# Fitting a minibinder to a helix and sheet of RimP

A binder for this site on the ribosome maturation factor RimP, from Cytophagales, faced a problem of mixed chemistry. Greasy side chains from a helix and neighbouring strands lay among charged groups and exposed backbone. Covering the greasy surface meant also accommodating polar atoms that would otherwise bond to water.

Target sequence: MEVKTIVDELREKGRVCVLDGSGKPVELIVPEHFQDKDDSQAIFLLVDLFQIRALAGQFSEIALDIIEFATKPTVYTSWASDLLKKGPIHVEKVKFSILKKGFWNNIVFSFSRPLVVQHGKKEEAIGSVSEKFPLFQGEVKKLFLSAEGDVKIGE

Starting minibinder, 64 residues: NPHLSPESAARVRREAERMAREKGVEPALARMLAEKFLGLRGRMSNERILESYANVAELFAKPN

In silico complex, binder last:
Amino acid sequence: MEVKTIVDELREKGRVCVLDGSGKPVELIVPEHFQDKDDSQAIFLLVDLFQIRALAGQFSEIALDIIEFATKPTVYTSWASDLLKKGPIHVEKVKFSILKKGFWNNIVFSFSRPLVVQHGKKEEAIGSVSEKFPLFQGEVKKLFLSAEGDVKIGE
Amino acid sequence: NPHLSPESAARVRREAERMAREKGVEPALARMLAEKFLGLRGRMSNERILESYANVAELFAKPN
Repeated sequence: MEVKTIVDELREKGRVCVLDGSGKPVELIVPEHFQDKDDSQAIFLLVDLFQIRALAGQFSEIALDIIEFATKPTVYTSWASDLLKKGPIHVEKVKFSILKKGFWNNIVFSFSRPLVVQHGKKEEAIGSVSEKFPLFQGEVKKLFLSAEGDVKIGE
Repeated sequence: NPHLSPESAARVRREAERMAREKGVEPALARMLAEKFLGLRGRMSNERILESYANVAELFAKPN
């Protein structure tokens, strides 16, 4: 499947499920379409650091540097912003990641807004892509970032 | 405050650089991160700084 096809489905239906390069079902959700039945620990996919401030409360400058320089797949947890209305919030925290490159990053970039990602259902997949989804396999780093500059192991 | 002294800062820097070296973190990156964390002294205890640095060093660690 091509990026354009996936983005068109997101614009039309607000969610899409596809199989990744390992056959794993990956579901992308427009935040306004996120529902109570969805995973409250799903992950916001962002394309840049500017989008972080729409999701999370205050960040330390060192947290922004860590995110900028990271090259390994990493999921960050932070306190959710009071302005965050739609999407997964779990115990007042939000999870997010910046993929920085590749097919999945191109979807978020082309959609031009943050997307929510969760494990999908194989029967709901409308197609497949050749690239593995980097946050669902391999060693994924998990960090909690506080406004004060704490860096803790995330869940 | 003894936690803000130049001697205390030097100990924190040495410990941070030691942790990063053990994990194989690229030395220039390790030093840059250490100086940024040292900038949090006065708002964060040296213990919290070193704990946070260790977790960041693990992120940037070489696989082997």

All structures and binding effects described here were predicted by computer, and none was measured at the bench. Each mutant was compared with the parent, the best design up to that point. Residues numbered above 64 belong to RimP, and the rest are the binder's unless stated otherwise.

## Helix 3 and the target's strands

The first mutant combined R48E, V56I and L59D in the binder's helix 3. Arg48 had formed a salt bridge with RimP's Asp150, Val56 had rested on Ile66 and Val151, and Leu59 had touched Lys141 while its backbone hydrogen-bonded to Lys72. The mutant underperformed badly in silico, with no reliable bound arrangement. An acid facing Asp150 and another replacing a greasy side chain were both plausible liabilities, but their effects could not be separated.

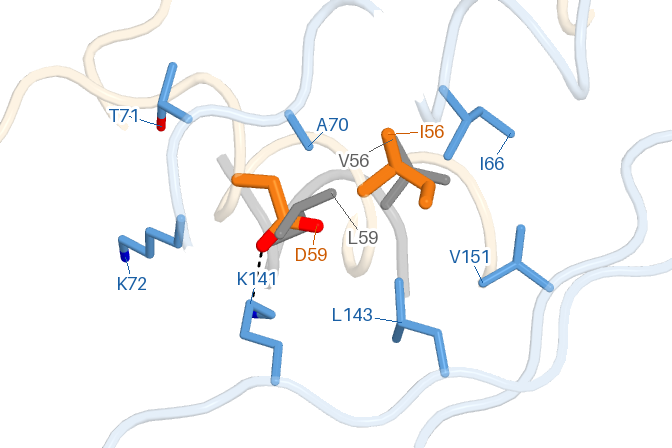
L59D and V56I near RimP's Ile66, Lys141 and Val151, with old side chains in gray, new ones in orange and target residues in blue. Here and below, any dashes link polar atoms that lie close in one sampled model; the text goes by what most predictions agree on, which may be fewer bonds.

L59F alone changed the same leucine beside Lys141. This mutant outperformed the starting design in silico and became the parent. Phe59 reached Ile66 and Ala70 on the target's helix, and Thr74, Lys141 and Leu143 on its strands. The larger ring probably filled the space between them more completely, outweighing the loss of backbone hydrogen bonds to Lys72.

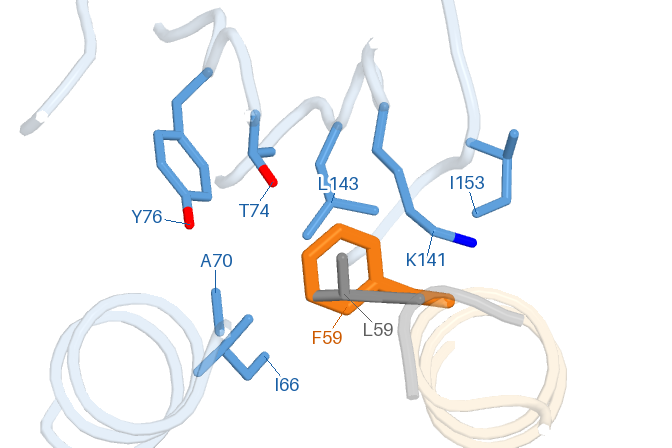
L59F among RimP's Ile66, Ala70, Thr74, Lys141 and Leu143.

## Helix 2 and the contacts around Val151

L33F, A34K and S52N came together. Leu33 had only grazed RimP's Asp65 and Ile66, Ala34 had no lasting contact, and Ser52 had lain against Asp150 and Val151, hydrogen-bonding to the latter's backbone. In silico the trio outperformed the parent, and all three were carried forward. Phe33 settled against Asp65, Ile66 and RimP's Ile62, while Asn52 kept the backbone bond and added a hydrogen bond to Asp150. Lys34 made no steady contact. Fuller packing or the added bond may have helped, but no replacement could be credited individually.

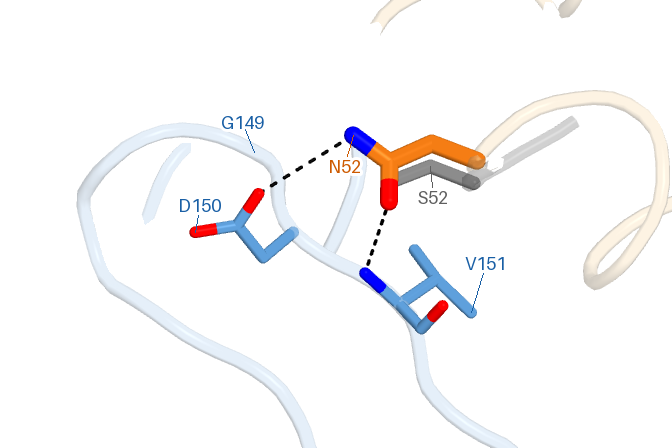
S52N beside RimP's Gly149, Asp150 and Val151.

The next mutant carried L29M, M44R and E58I, at positions that had touched RimP's Phe69, Gly149 and Ile153, respectively. It underperformed the parent by a wide margin in silico. Met29 still met Phe69, but Arg44 and Ile58 had no steady partners, and Phe33 lost RimP's Ile62. Loosening at several places may have added up.

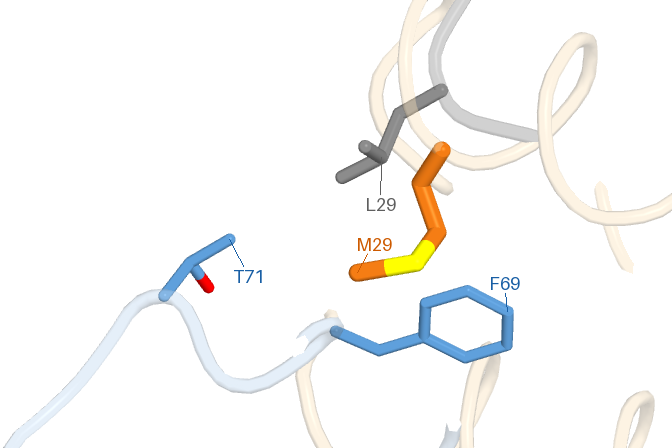
L29M near RimP's Phe69 and Thr71, with the old binder laid onto the new pose.

N55Y replaced an asparagine that hydrogen-bonded to the backbone of RimP's Val151 and packed against Val151 and Ile153. This single change was enough to make the mutant underperform severely in silico. Tyr55 lay against Val151, Lys152 and Ile153, but the hydrogen bond disappeared, as did Met44's contact with Gly149. A bulky ring was probably a poor substitute for a short polar group beside the strand's backbone.

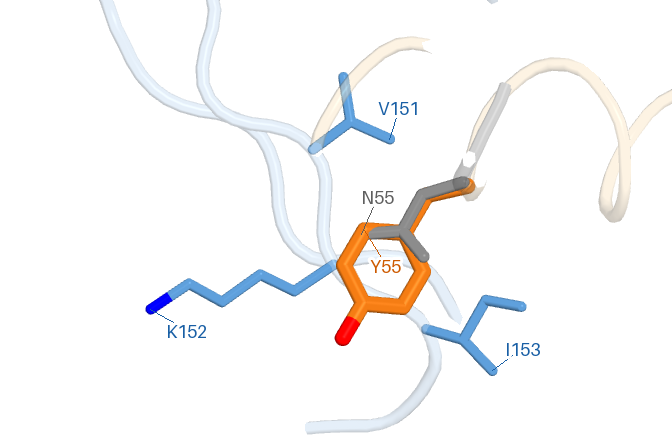
N55Y alongside RimP's Val151, Lys152 and Ile153.

F33I, F37A and R48S shrank three side chains. Phe33 had covered RimP's Ile62, Asp65 and Ile66, Phe37 had also touched that Ile62, and Arg48 had paired with Asp150. The result greatly underperformed the parent in silico. Ile33 retained only Asp65, Ala37 scarcely reached the target, and Ser48 had no stable contact. Lys36 also lost its salt bridge to RimP's Glu61. Uncovering the helix's isoleucines was a likely cost, though it was not isolated.

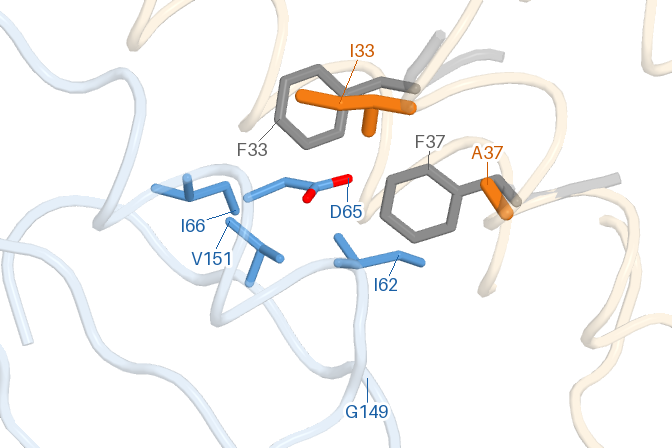
F33I and F37A near RimP's Ile62, Asp65 and Ile66.

F33L, F37L and L40F rearranged the rings of helix 2, at three positions that all touched RimP's Ile62, with Phe33 also reaching Asp65 and Ile66. In silico, this mutant underperformed. Leu37 maintained its contact, but Leu33 only brushed the helix, and Phe40 met RimP's Ser60, Glu148 and Gly149 instead. A ring against that more polar surface apparently did not make up for thinner packing on the isoleucines.

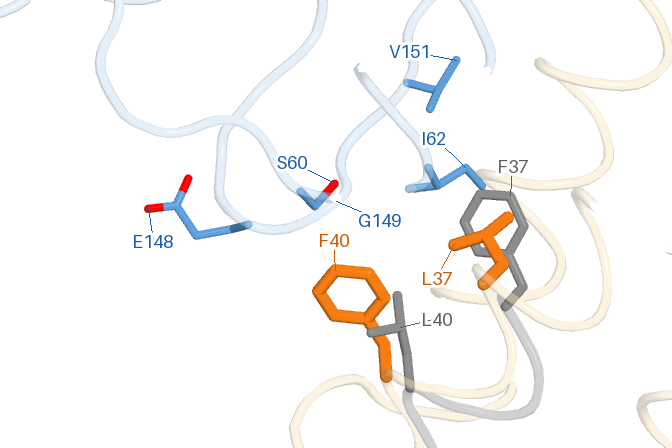
L40F and F37L near RimP's Ser60, Ile62, Glu148 and Gly149.

F33W, V56P and F59Q altered the ring on RimP's helix, the valine against Val151 and the ring between helix and strands. The mutant underperformed drastically in silico, and its placement on RimP was uncertain. Proline may have disrupted helix 3, glutamine may have been too polar for its surroundings, or tryptophan may have been too large.

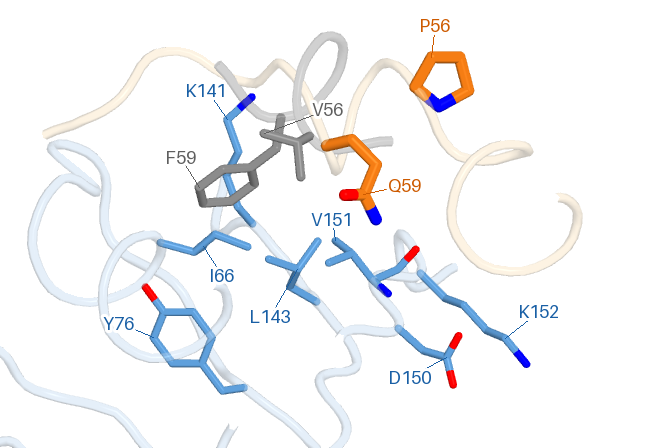
F59Q and V56P near RimP's Ile66, Lys141, Leu143 and Val151, with the mutant laid onto the parent's pose.

## The target's helix and the adjoining pocket

F60L changed a ring that rested on RimP's Ile66 and Phe69. The mutant underperformed the parent in silico. Leu60 left Ile66 and made only glancing contact with Phe69, although Val56 now reached Ile66. Leucine seemed to lack the breadth needed to cover both residues.

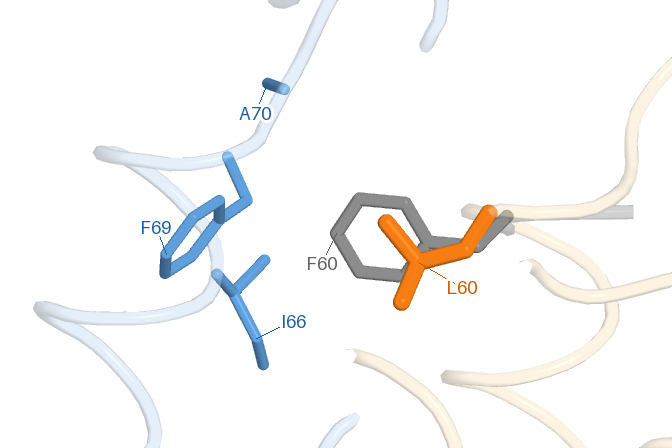
F60L beside RimP's Ile66, Phe69 and Ala70.

F60L was then combined with L29I and R48K, so the replacements also involved Leu29's contact with RimP's Phe69 and Arg48's salt bridge to Asp150. This combination also underperformed in silico. Ile29 and Leu60 both touched Phe69, but Leu60 again missed Ile66, and Lys48 hardly reached Asp150. Since F60L had been unfavorable alone, it may have accounted for the result.

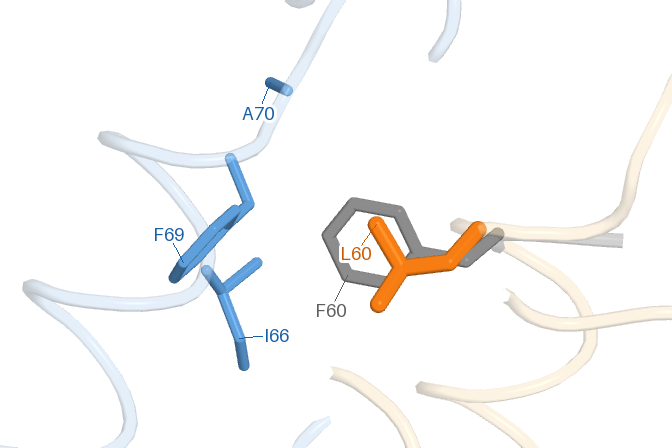
F60L, as part of the triple replacement, near RimP's Ile66, Phe69 and Ala70.

F37Y added a hydroxyl to a ring that touched RimP's Ile62. Mutant and parent performed about equally in silico, so Phe37 stayed. Tyr37 preserved the packing and hydrogen-bonded to the backbone of Gly149. The new bond perhaps only repaid the cost of taking those polar groups out of water.

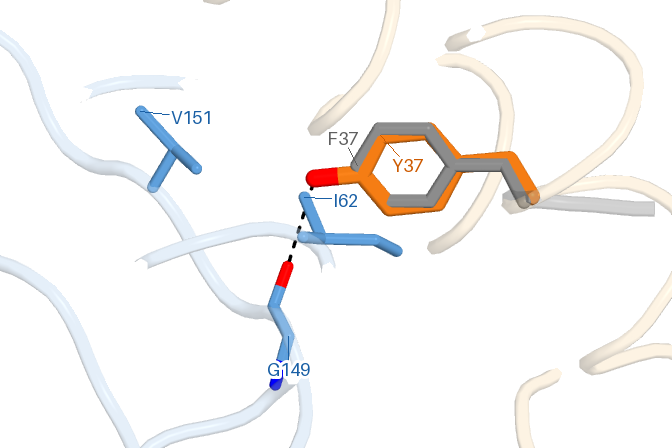
F37Y near RimP's Ile62, Gly149 and Val151.

Another mutant brought together F33Y, N52T and F59D. Phe33 had lain on RimP's helix, Asn52 had bonded to Asp150 and Val151, and Phe59 had occupied the pocket by Leu143. The mutant underperformed heavily in silico and gave no trustworthy docking position. Burying a charge in a largely greasy pocket is costly, so Asp59 was a suspect, though both mutants containing it had other changes.

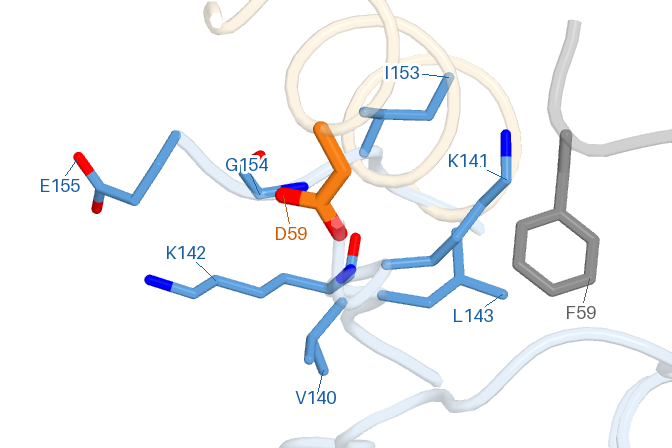
F59D near RimP's Lys141, Leu143 and Ile153, with the mutant laid onto the parent's pose.

L29R, F59Y and F60M changed the leucine on RimP's Phe69, the ring in the pocket and the ring spanning Ile66 and Phe69. In silico they underperformed the parent by a large margin. Arg29 still touched Phe69. Tyr59 kept most of the pocket contacts and hydrogen-bonded to Thr74, but lost Ile66, while Met60 merely skimmed Lys72. Backbone bonds to Lys72 returned, yet the added polar contacts apparently could not offset poorer coverage of the helix.

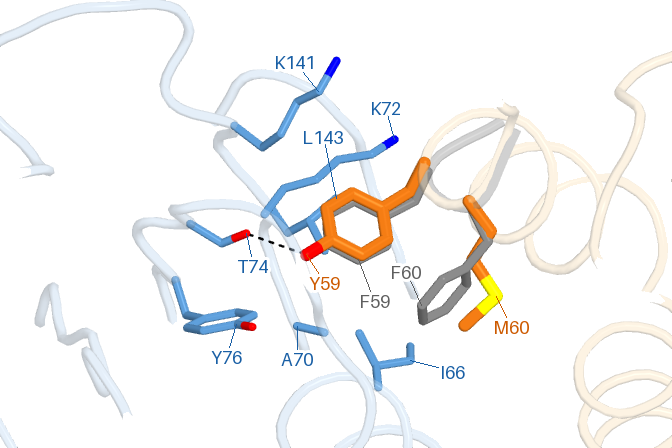
F59Y and F60M near RimP's Ile66, Ala70, Lys72 and Thr74.

## The strand from Asp150 to Ile153 and its neighbours

E58L replaced a glutamate lying against RimP's Ile153. In silico the mutant was essentially level with the parent and was not retained. Leu58 touched the same residue, suggesting that this contact needed no charge and gained little from a greasier side chain.

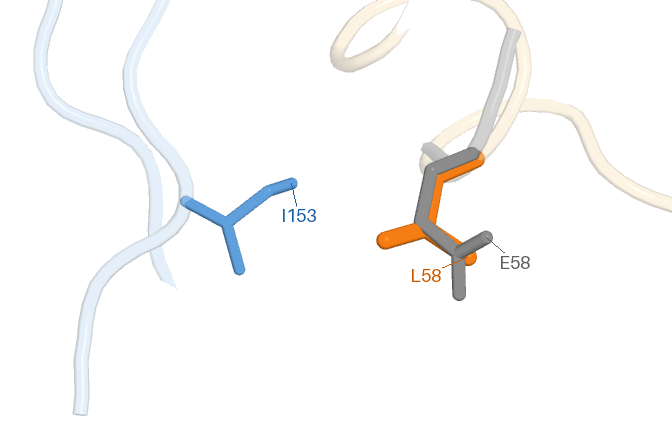
E58L beside RimP's Ile153.

R48N removed the arginine paired with RimP's Asp150. This mutant neither outperformed nor underperformed appreciably in silico, and Arg48 remained. Asn48 found no steady partner, and Asn52 lost its hydrogen bond to Asp150. These interactions evidently contributed little, perhaps because water competed for them. By inference, the earlier replacements at position 48 had probably not hurt simply by breaking the salt bridge.

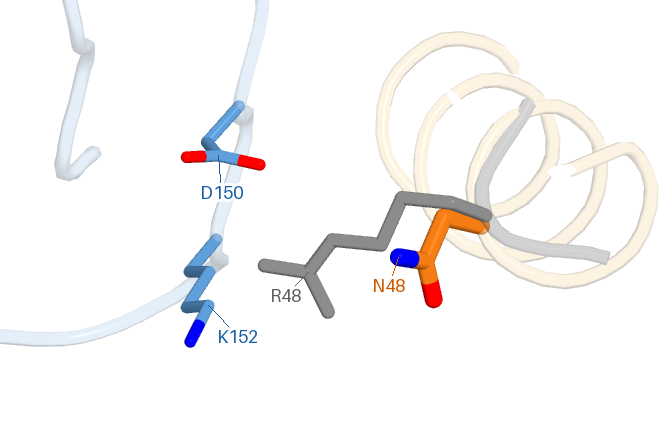
R48N near RimP's Asp150 and Lys152.

M32F, N55F and F59W added bulk where Met32 had touched RimP's Asp65 and Phe69, Asn55 had bonded to Val151, and Phe59 had filled the pocket. The mutant underperformed sharply in silico, leaving no dependable model of the complex. Phe55 resembled the unfavorable Tyr55 and could not supply a side-chain hydrogen bond, although crowding by either other ring remained possible.

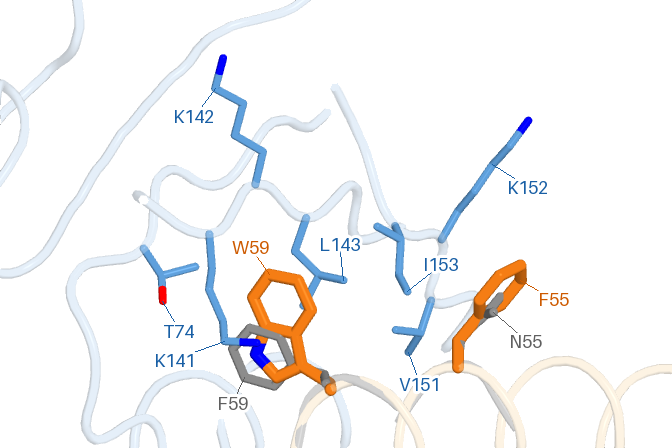
F59W and N55F near RimP's Thr74, Lys141, Leu143, Val151 and Ile153.

L29W, F59I and F60W involved the leucine on RimP's Phe69, the pocket ring and its neighbour on Ile66 and Phe69. Here too the mutant greatly underperformed in silico. Trp60 covered Ile66, Phe69 and Ala70, but Trp29 made little contact. Ile59 touched Lys141, Leu143 and Ile153 and no longer reached the helix. Losing that span may have mattered, though the tryptophans could also have contributed.

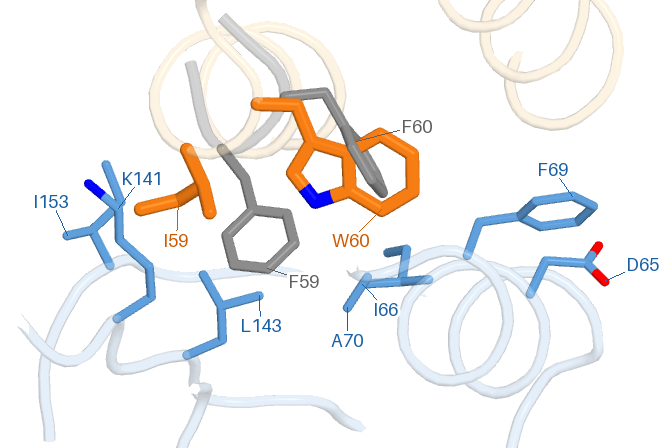
F59I and F60W near RimP's Ile66, Phe69, Ala70, Lys141 and Leu143.

N55D exchanged the amide bonded to the backbone of RimP's Val151 for an acid of similar size. The mutant roughly matched the parent in silico, which kept Asn55. Asp55 lay along Val151, Lys152 and Ile153 and hydrogen-bonded to the backbone of Ile153 instead. Set beside N55Y, this suggested that small size and a bond to the strand mattered more than the exact partner.

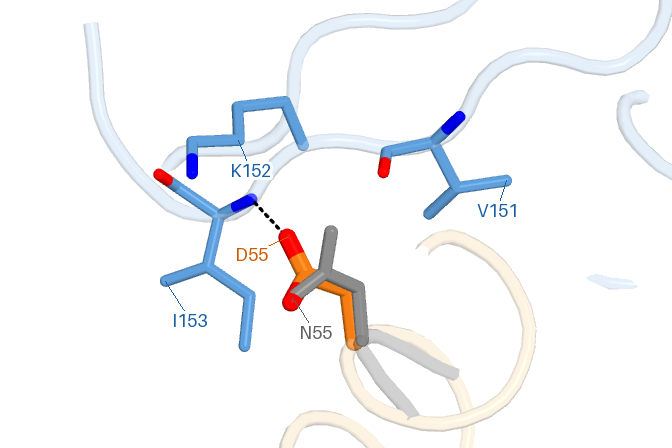
N55D alongside RimP's Val151, Lys152 and Ile153.

## What the site asks of a binder

The best design carried L33F, A34K, S52N and L59F. It far outperformed the starting design in silico, and its interface was predicted with confidence.

Final sequence: NPHLSPESAARVRREAERMAREKGVEPALARMFKEKFLGLRGRMSNERILENYANVAEFFAKPN

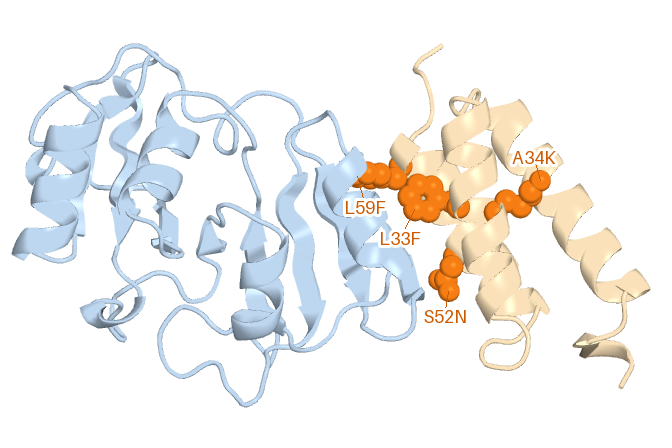
The whole final complex, with RimP in pale blue, the binder in pale orange and side chains that differ from the start as orange spheres.

The predictions favored phenylalanine at binder position 59, spanning RimP's helix and strands, and at position 60, covering Ile66 and Phe69. Position 55 appeared to need a short polar side chain, asparagine or aspartate, able to bond to the strand's backbone. Phe33 on the target's helix and Asn52 by Val151 were also favored, though only tested alongside other changes. Position 37 accepted phenylalanine or tyrosine against RimP's Ile62, while the charges at positions 48 and 58 were individually dispensable.

The predictions argued against a bulky ring at position 55 and against leucine at 60. Less directly, they discouraged polar or charged replacements at 59, thinner packing at 33 and proline within helix 3. Overall, they favored close aromatic coverage of RimP's greasy surface and compact polar groups along its strand, with little reward for extra hydrogen bonds alone.